Interviewer: A tryptophan on a helix of the target, a BON domain-containing protein from Roseateles, faces the third and fourth helices of a 94-residue minibinder.

The target reads: MPAPSDADLAYMAQAALTWNPSLPPGGVRARVEAGWLTLSGEVRWHCQRQDAVNCVRHLPGIAGVNNCITVQPSATHAPFRGAT

The starting binder reads: SRIERAIEALKRLIRVAEEARRSGRVREGIPRLIEAVEEAIRRNPRIADILRILVEGLRQVLANPGMSDDEARAFLDRVMPVLREFVERERARL

Backbone model:
């Protein structure tokens, strides 16, 4: 069977992310280079960050996942030391 | 033929998804949509792993009694452009 191209992997990864109702709409983006999938964007909860990785880690032909998703700061953000 | 049935399963998937999305009772159409995705999986093993993600997402919608028909429609609105393009790509490979 032919191996998927980077463009095919990116497309499959974006479909997987879009079809997961637990993720925020449009909050996670996928980019692929040489079979390495990089996830970026912002989610509200840490479990969503992990859900995004779990959605895509088993895609056929993927070499690995680089998880660059950030989690929004909660209301418990540490006191800010700046002037404002 | 095997290829013809694979193509027809993909065509039916799109029709059923559009019918569910346009329905005033979107959640009631989701079980039939799951059946259409599962048939597409059976007929198109190359894309089965990706389509199983859609099945799981649809099951989560059904399992969430707090998701309204409007929220289910919003989910299907996000699904459809990606699904159409995915189906077009797979049909071109057949």
């Amino acid at each position: 069977m032919p191996a998927p191209s980077d463009a095919d992997l990116a497309y499959m990864a974006q479909a997987a992310l879009t079809w997961n109702p637990s993720l925020p709409p449009g909050g996670v983006r996928a980019r692929v280079e040489a079979g390495w999938l990089t996830l970026s964007g912002e989610v509200r909860w840490h479990c969503q960050r992990q859900d995004a990785v779990n959605c895509v880690r088993h895609l056929p032909g993927i070499a690995g996942v680089n998880n660059c998703i950030t989690v929004q700061p909660s209301a418990t953000h540490a006191p800010f030391r700046g002037a404002t | 033929s095997r290829i013809e049935r694979a193509i027809e399963a993909l065509k039916r998937l799109i029709r059923v998804a559009e019918e569910a999305r346009r329905s005033g009772r979107v959640r009631e159409g989701i079980p039939r949509l799951i059946e259409a995705v599962e048939e597409a999986i059976r007929r198109n093993p190359r894309i089965a792993d990706i389509l199983r993600i859609l099945v799981e997402g649809l099951r989560q919608v059904l399992a969430n009694p707090g998701m309204s028909d409007d929220e289910a429609r919003a989910f299907l609105d996000r699904v459809m452009p990606v699904l159409r393009e995915f189906v077009e790509r797979e049909r071109a490979r057949l």

How do they meet?

Designer: That tryptophan, Trp19, touches the binder's Ile50, Leu54, Phe75, Val79, Val82 and Leu83. The target's Tyr11 and Asp8 lie to one side, and a loop carrying its Pro21 to the other. Every structure and binding effect we discuss is computed, not measured. Each mutant is built on and compared with the reference, the best design so far.

Interviewer: Does phenylalanine 86 to glutamate improve binding, or is it a liability?

Designer: It greatly improves predicted binding and becomes the reference. On helix 4, Phe86 lies against the target's Tyr11 with a backbone hydrogen bond. Glu86 keeps the packing and bonds through its side chain, which may suit tyrosine's polar hydroxyl. Binder Arg78 also gains a hydrogen bond to the backbone of target Thr18.

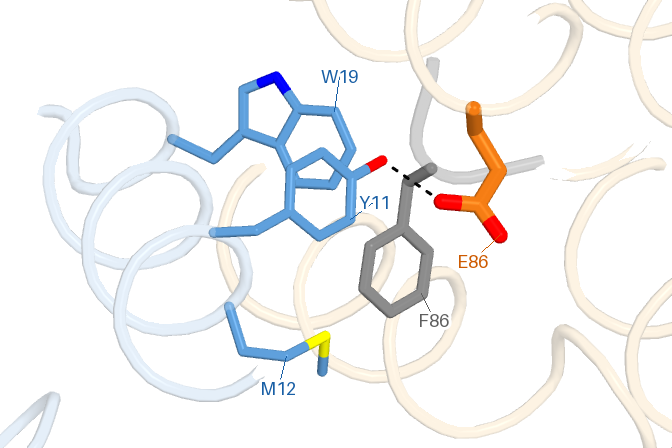
Phenylalanine 86 (gray) to glutamate (orange), with target Tyr11, Met12 and Trp19 in blue. Throughout, dashed lines are the polar contacts of just the one model drawn; some don't hold up in repeat predictions, and the text doesn't count them.

Interviewer: How does affinity change with arginine 78 to methionine?

Designer: Predicted affinity falls. Methionine, on helix 4, still touches target Thr18, but its side chain cannot donate that hydrogen bond, and it loses contact with the target's Pro25.

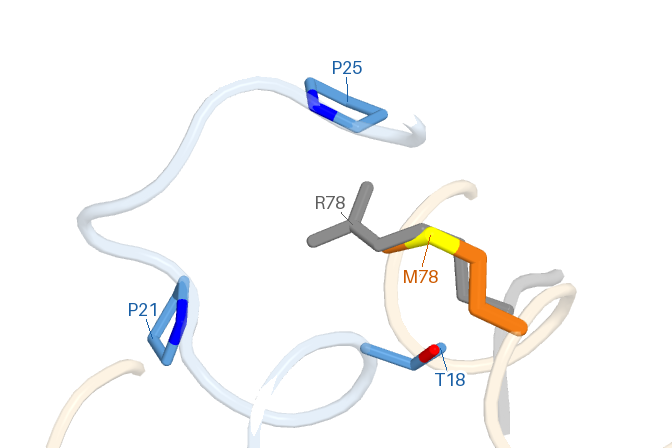
Arginine 78 to methionine, with target Thr18, Pro21 and Pro25.

Interviewer: Take aspartate 49 to valine, isoleucine 53 to leucine, glycine 57 to methionine and valine 79 to leucine together. Do they disrupt association?

Designer: Yes, predicted association is severely disrupted, and no reliable bound arrangement emerges. The original residues at 53, 57 and 79 all border target Trp19, so crowding is plausible, but no single edit can be blamed.

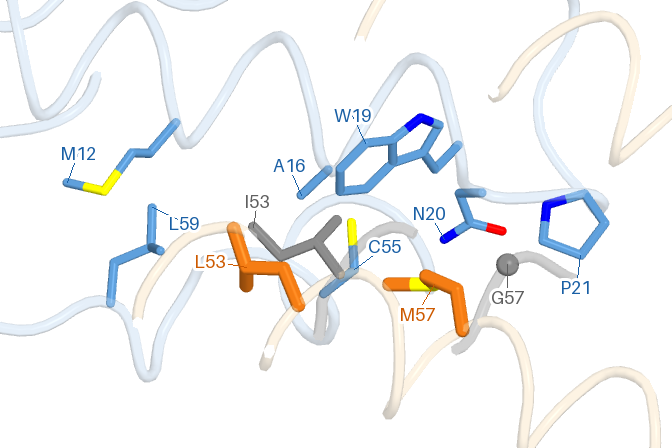
Isoleucine 53 to leucine and glycine 57 to methionine, with target Ala16, Trp19 and Pro21.

Interviewer: What does isoleucine 50 to valine do to complex formation?

Designer: Complex formation is predicted to be disfavoured. From helix 3, Ile50 spans the target's Tyr11, Met12, Ala15 and Trp19. Valine, a carbon shorter, no longer reaches Ala15 and probably fills this hydrophobic patch less well.

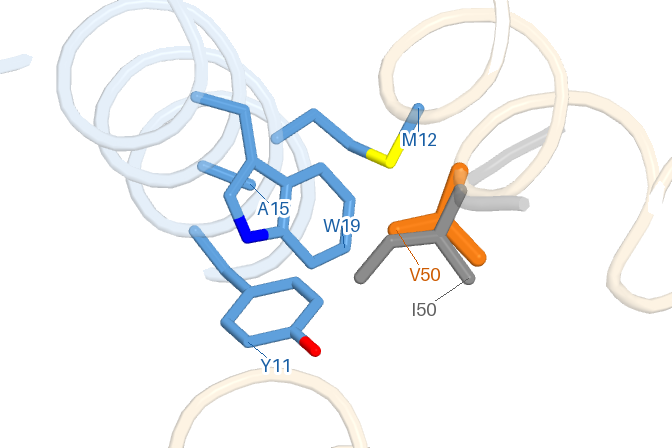
Isoleucine 50 to valine, with target Tyr11, Met12, Ala15 and Trp19.

Interviewer: Is isoleucine 50 to lysine a help or a liability?

Designer: It's predicted to be a major liability. Lysine touches the same target residues and even hydrogen-bonds to Tyr11. The likely cost is taking a charge out of water into a greasy patch, which a hydrogen bond seldom repays.

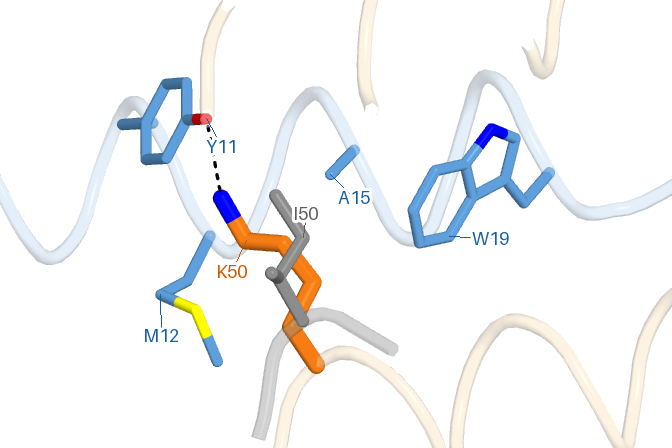
Isoleucine 50 to lysine, with target Tyr11, Met12, Ala15 and Trp19.

Interviewer: Describe the change in affinity from glutamine 60 to lysine.

Designer: Predicted affinity rises, and this mutant becomes the reference. Gln60, on helix 3, simply rests against target Pro21. Lysine keeps that contact while adding a hydrogen bond to the target's Asn20 and a salt bridge to its Asp51, so here the charge has partners. Binder Arg78 gives up its bond to target Thr18.

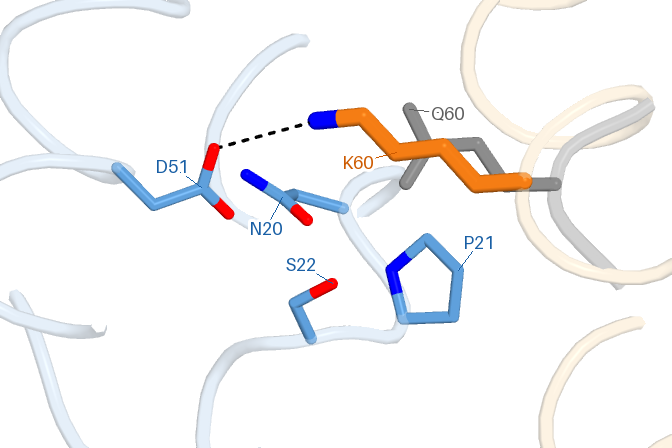
Glutamine 60 to lysine, with target Asn20, Pro21 and Asp51.

Interviewer: Does arginine 78 to histidine disrupt association?

Designer: Yes, association is predicted to suffer. Histidine keeps arginine's contacts with target Thr18, Trp19 and Pro25, so the contacts don't explain the drop.

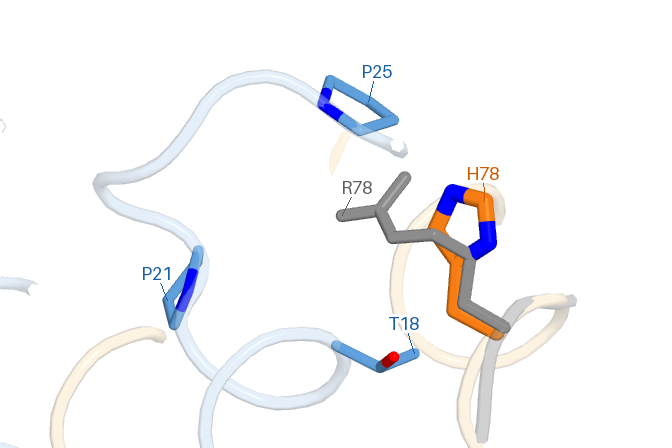
Arginine 78 to histidine, with target Thr18, Pro21 and Pro25.

Interviewer: Predict the effect of arginine 78 to lysine on complex formation.

Designer: It's expected to be disfavoured. Lysine retains the charge and bonds to the backbone of target Thr18, but lets go of Pro25. Since methionine and histidine also fall short, arginine's combination of reach, charge and a flat tip may matter.

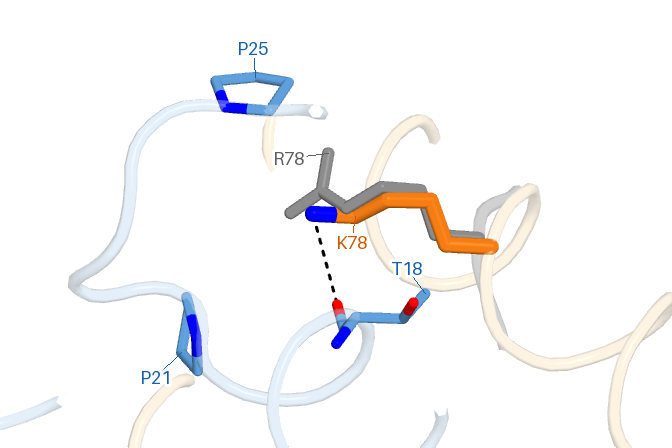
Arginine 78 to lysine, with target Thr18, Pro21 and Pro25.

Interviewer: Does phenylalanine 75 to arginine help binding or hurt it?

Designer: It hurts predicted binding badly. Phe75, on helix 4, lies against the target's Trp19 and Pro21. Arginine hydrogen-bonds to the Pro21 backbone but leaves Trp19, as does binder Leu83. A polar bond seems a poor trade for covering the tryptophan.

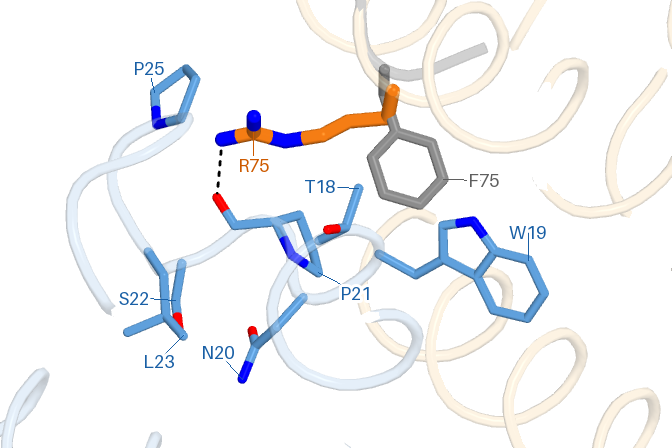
Phenylalanine 75 to arginine, with target Trp19, Asn20 and Pro21.

Interviewer: What happens to affinity with phenylalanine 75 to isoleucine?

Designer: Predicted affinity falls sharply. Isoleucine keeps target Pro21 but also misses Trp19, and new contacts elsewhere don't compensate. Being hydrophobic is apparently insufficient without the ring's reach.

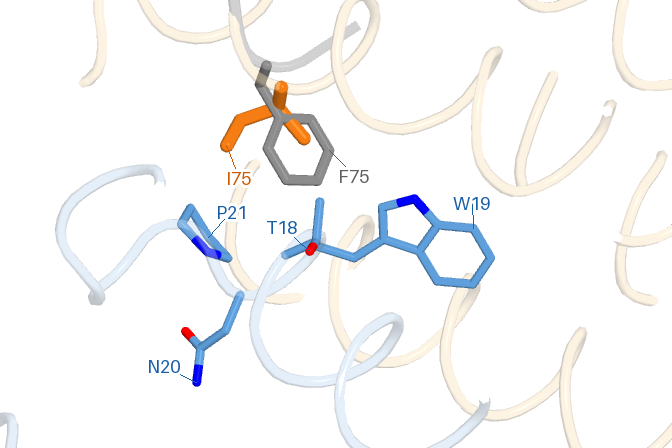
Phenylalanine 75 to isoleucine, with target Trp19 and Pro21.

Interviewer: Does glycine 57 to leucine disrupt association?

Designer: Yes, modelled association is far weaker. Gly57, on helix 3, only grazes the target's Trp19 and Pro21. Leucine presses on Trp19, but binder Lys60 loses its hold on target Asn20, Pro21 and Asp51. The added bulk may wedge the surfaces apart.

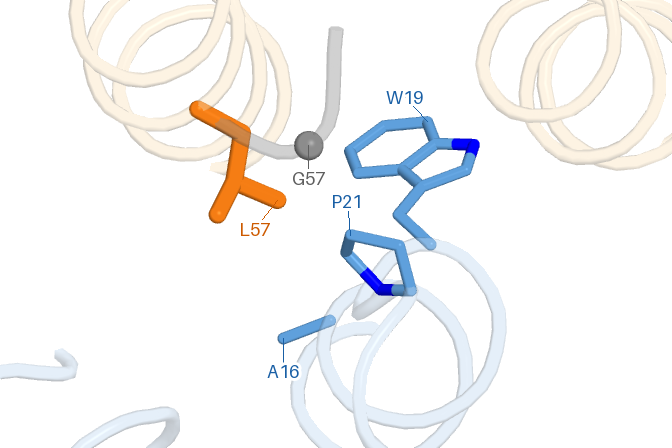
Glycine 57 to leucine, with target Ala16, Trp19 and Pro21.

Interviewer: How does complex formation fare with valine 79 to phenylalanine?

Designer: It's predicted to be strongly disfavoured. Val79, on helix 4, sits directly against target Trp19, whereas the mutant cannot be placed with confidence. There is probably no room for the ring.

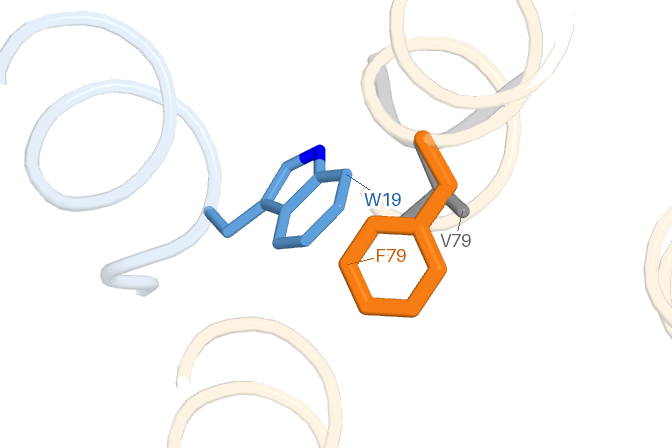
Valine 79 to phenylalanine, with target Trp19.

Interviewer: Is valine 79 to leucine an improvement or a liability?

Designer: It's a large predicted liability. Leucine still touches target Trp19, and a backbone hydrogen bond to that residue moves from binder Arg78 to Leu79. That hardly explains so large a loss, though both replacements suggest a space sized for valine.

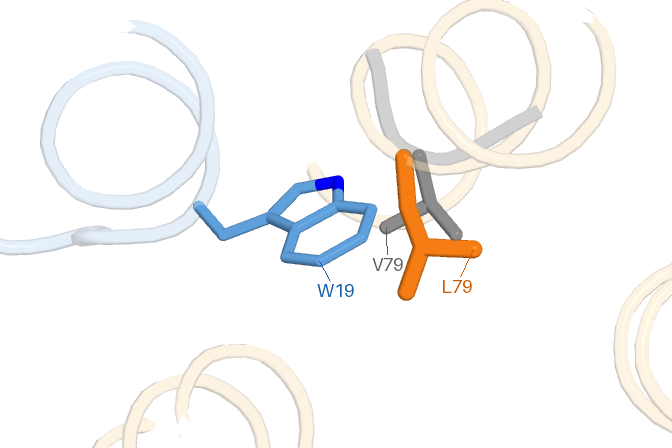
Valine 79 to leucine, with target Trp19.

Interviewer: Describe what leucine 83 to asparagine does to affinity.

Designer: Predicted affinity drops steeply. Leu83, on helix 4, helps enclose target Trp19, while polar asparagine finds no lasting contact. The binder shifts, its Val82 leaves Trp19, and its Lys60 loses the salt bridge. Leucine appears to help seat the whole interface.

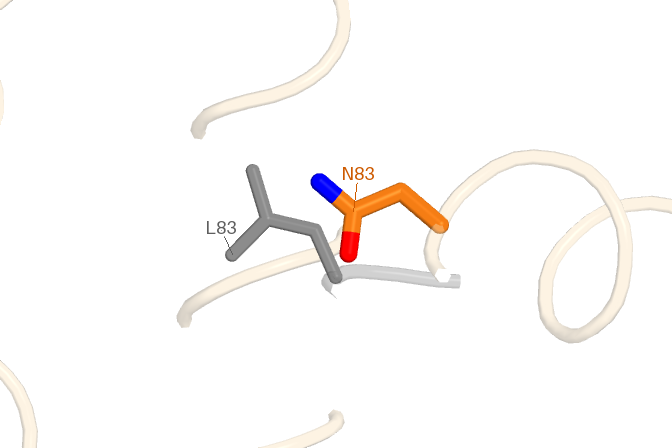
Leucine 83 to asparagine, with the old binder overlaid on the new pose.

Interviewer: Does isoleucine 53 to leucine, by itself, disrupt association?

Designer: No, association is predicted to be promoted, and this becomes the reference. On helix 3, Ile53 touches the target's Ala16 and Trp19. Leucine adds its Met12 and Leu59, although binder Arg78 loses some contact. Branching farther from the backbone seems to fit this hydrophobic surface better. The earlier combined mutant gives no sign of this benefit.

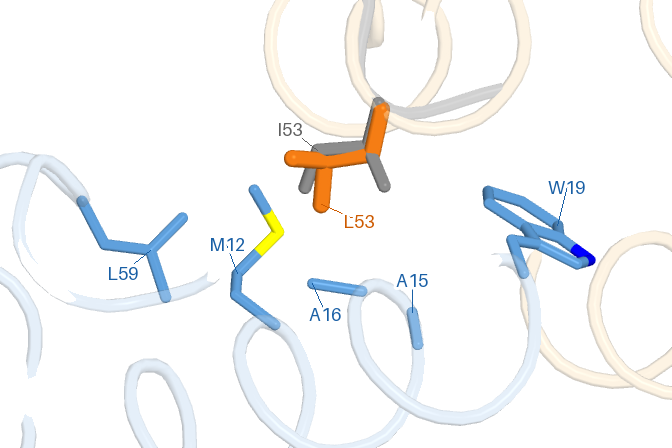
Isoleucine 53 to leucine, with target Met12, Ala16, Trp19 and Leu59.

Interviewer: Predict complex formation after leucine 53 to alanine.

Designer: It's expected to be disfavoured. Alanine retains target Ala16 and Trp19 but cannot reach Met12 or Leu59, suggesting that those contacts contribute to leucine's advantage.

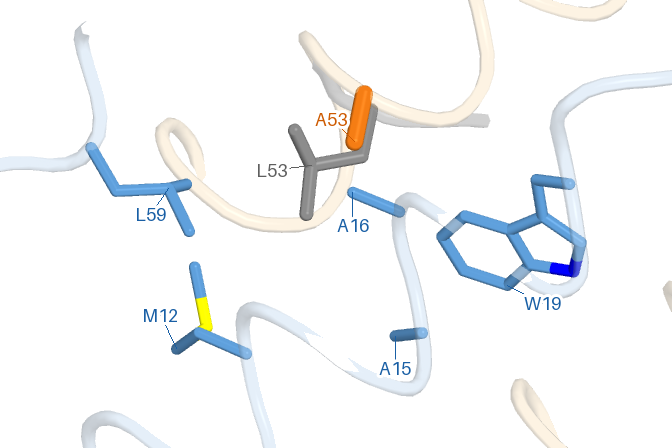
Leucine 53 to alanine, with target Met12, Ala16, Trp19 and Leu59.

Interviewer: Combine proline 31 to glutamate, isoleucine 50 to leucine, leucine 53 to proline and glutamate 86 to glycine. Does that improve binding, or is it a liability?

Designer: It improves predicted binding, and all four edits enter the reference. Position 31, on helix 2, has no stable target contact before or after. Leu50 keeps target Tyr11, Met12 and Trp19 but drops Ala15, Pro53 touches only Ala16, and Gly86 trades side-chain contact with Tyr11 for a backbone hydrogen bond. Meanwhile, binder Val82 gains packing and a backbone bond with Tyr11, and binder Asp49 meets target Pro60. Smaller side chains may let the helices settle differently, but the contacts don't fully explain the gain, and no edit can take sole credit.

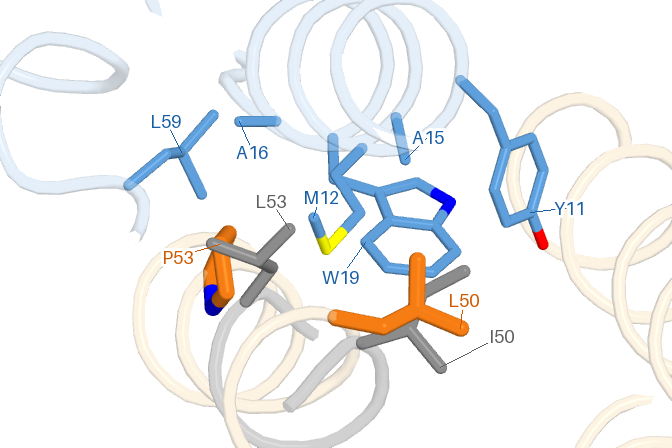
Isoleucine 50 to leucine and leucine 53 to proline, with target Tyr11, Met12, Ala16 and Trp19.

Interviewer: How does affinity respond to arginine 93 to asparagine?

Designer: Predicted affinity holds about steady, so the reference stays. Arg93, near the end of helix 4, forms a salt bridge with target Asp8, and asparagine makes no persistent contact. That peripheral bridge seems dispensable, perhaps because binder Arg89 also pairs with Asp8.

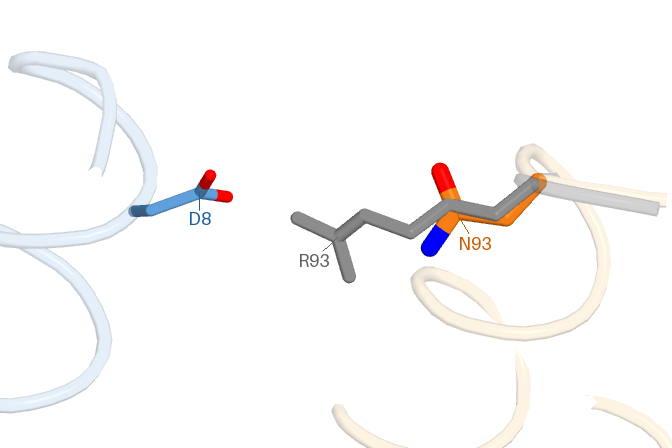
Arginine 93 to asparagine, with target Asp8.

Interviewer: Do leucine 54 to isoleucine, valine 82 to phenylalanine, glycine 86 to leucine and arginine 93 to tyrosine together disrupt association?

Designer: Yes, predicted association is severely disrupted, leaving no trustworthy model of the complex. In the reference, Leu54 and Val82 touch target Trp19, Val82 and Gly86 meet Tyr11, and Arg93 pairs with Asp8. Bulk at 82 and 86 could block that close approach, but the edits cannot be separated.

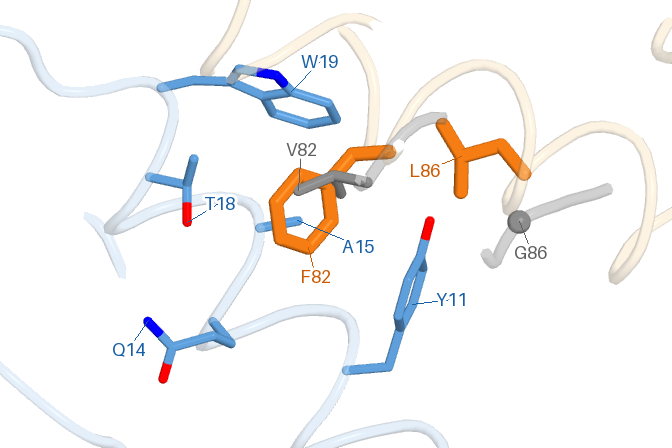
Valine 82 to phenylalanine and glycine 86 to leucine, with target Tyr11, Ala15, Thr18 and Trp19.

Interviewer: Which design comes out best?

Designer: The one carrying Glu31, Leu50, Pro53, Lys60 and Gly86. Its interface is modelled with confidence, and its predicted binding is far better than the start's.

It reads: SRIERAIEALKRLIRVAEEARRSGRVREGIERLIEAVEEAIRRNPRIADLLRPLVEGLRKVLANPGMSDDEARAFLDRVMPVLREGVERERARL

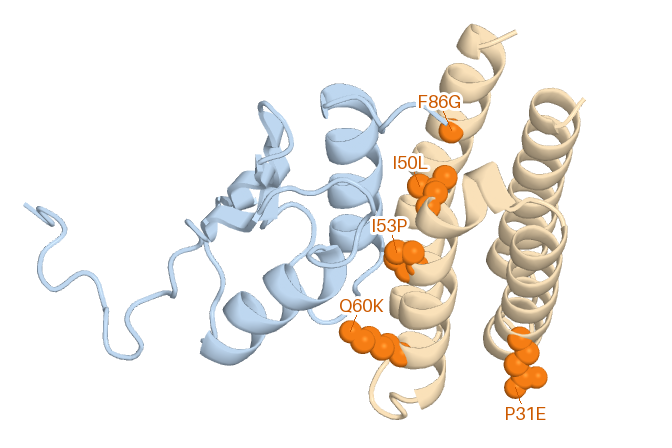
The final complex, with the target pale blue, the binder pale orange and side chains that differ from the start as orange spheres.

Interviewer: So what does this target want from a binder?

Designer: The predictions favour a snug hydrophobic enclosure for its Trp19. On the binder, that means phenylalanine at 75, valine at 79, leucine at 83 and isoleucine or leucine at 50, with Leu54 and Val82 completing the wall. Along the target's loop, they favour long, positive binder side chains, lysine at 60 and arginine at 78.

Among single edits, leucine does best at 53 and glutamate beats phenylalanine at 86. Proline and glycine at those positions are supported only as part of their combination. The predictions argue against burying a charge at 50 or shortening it, removing the ring at 75, making 83 polar, and adding bulk at 57 or 79.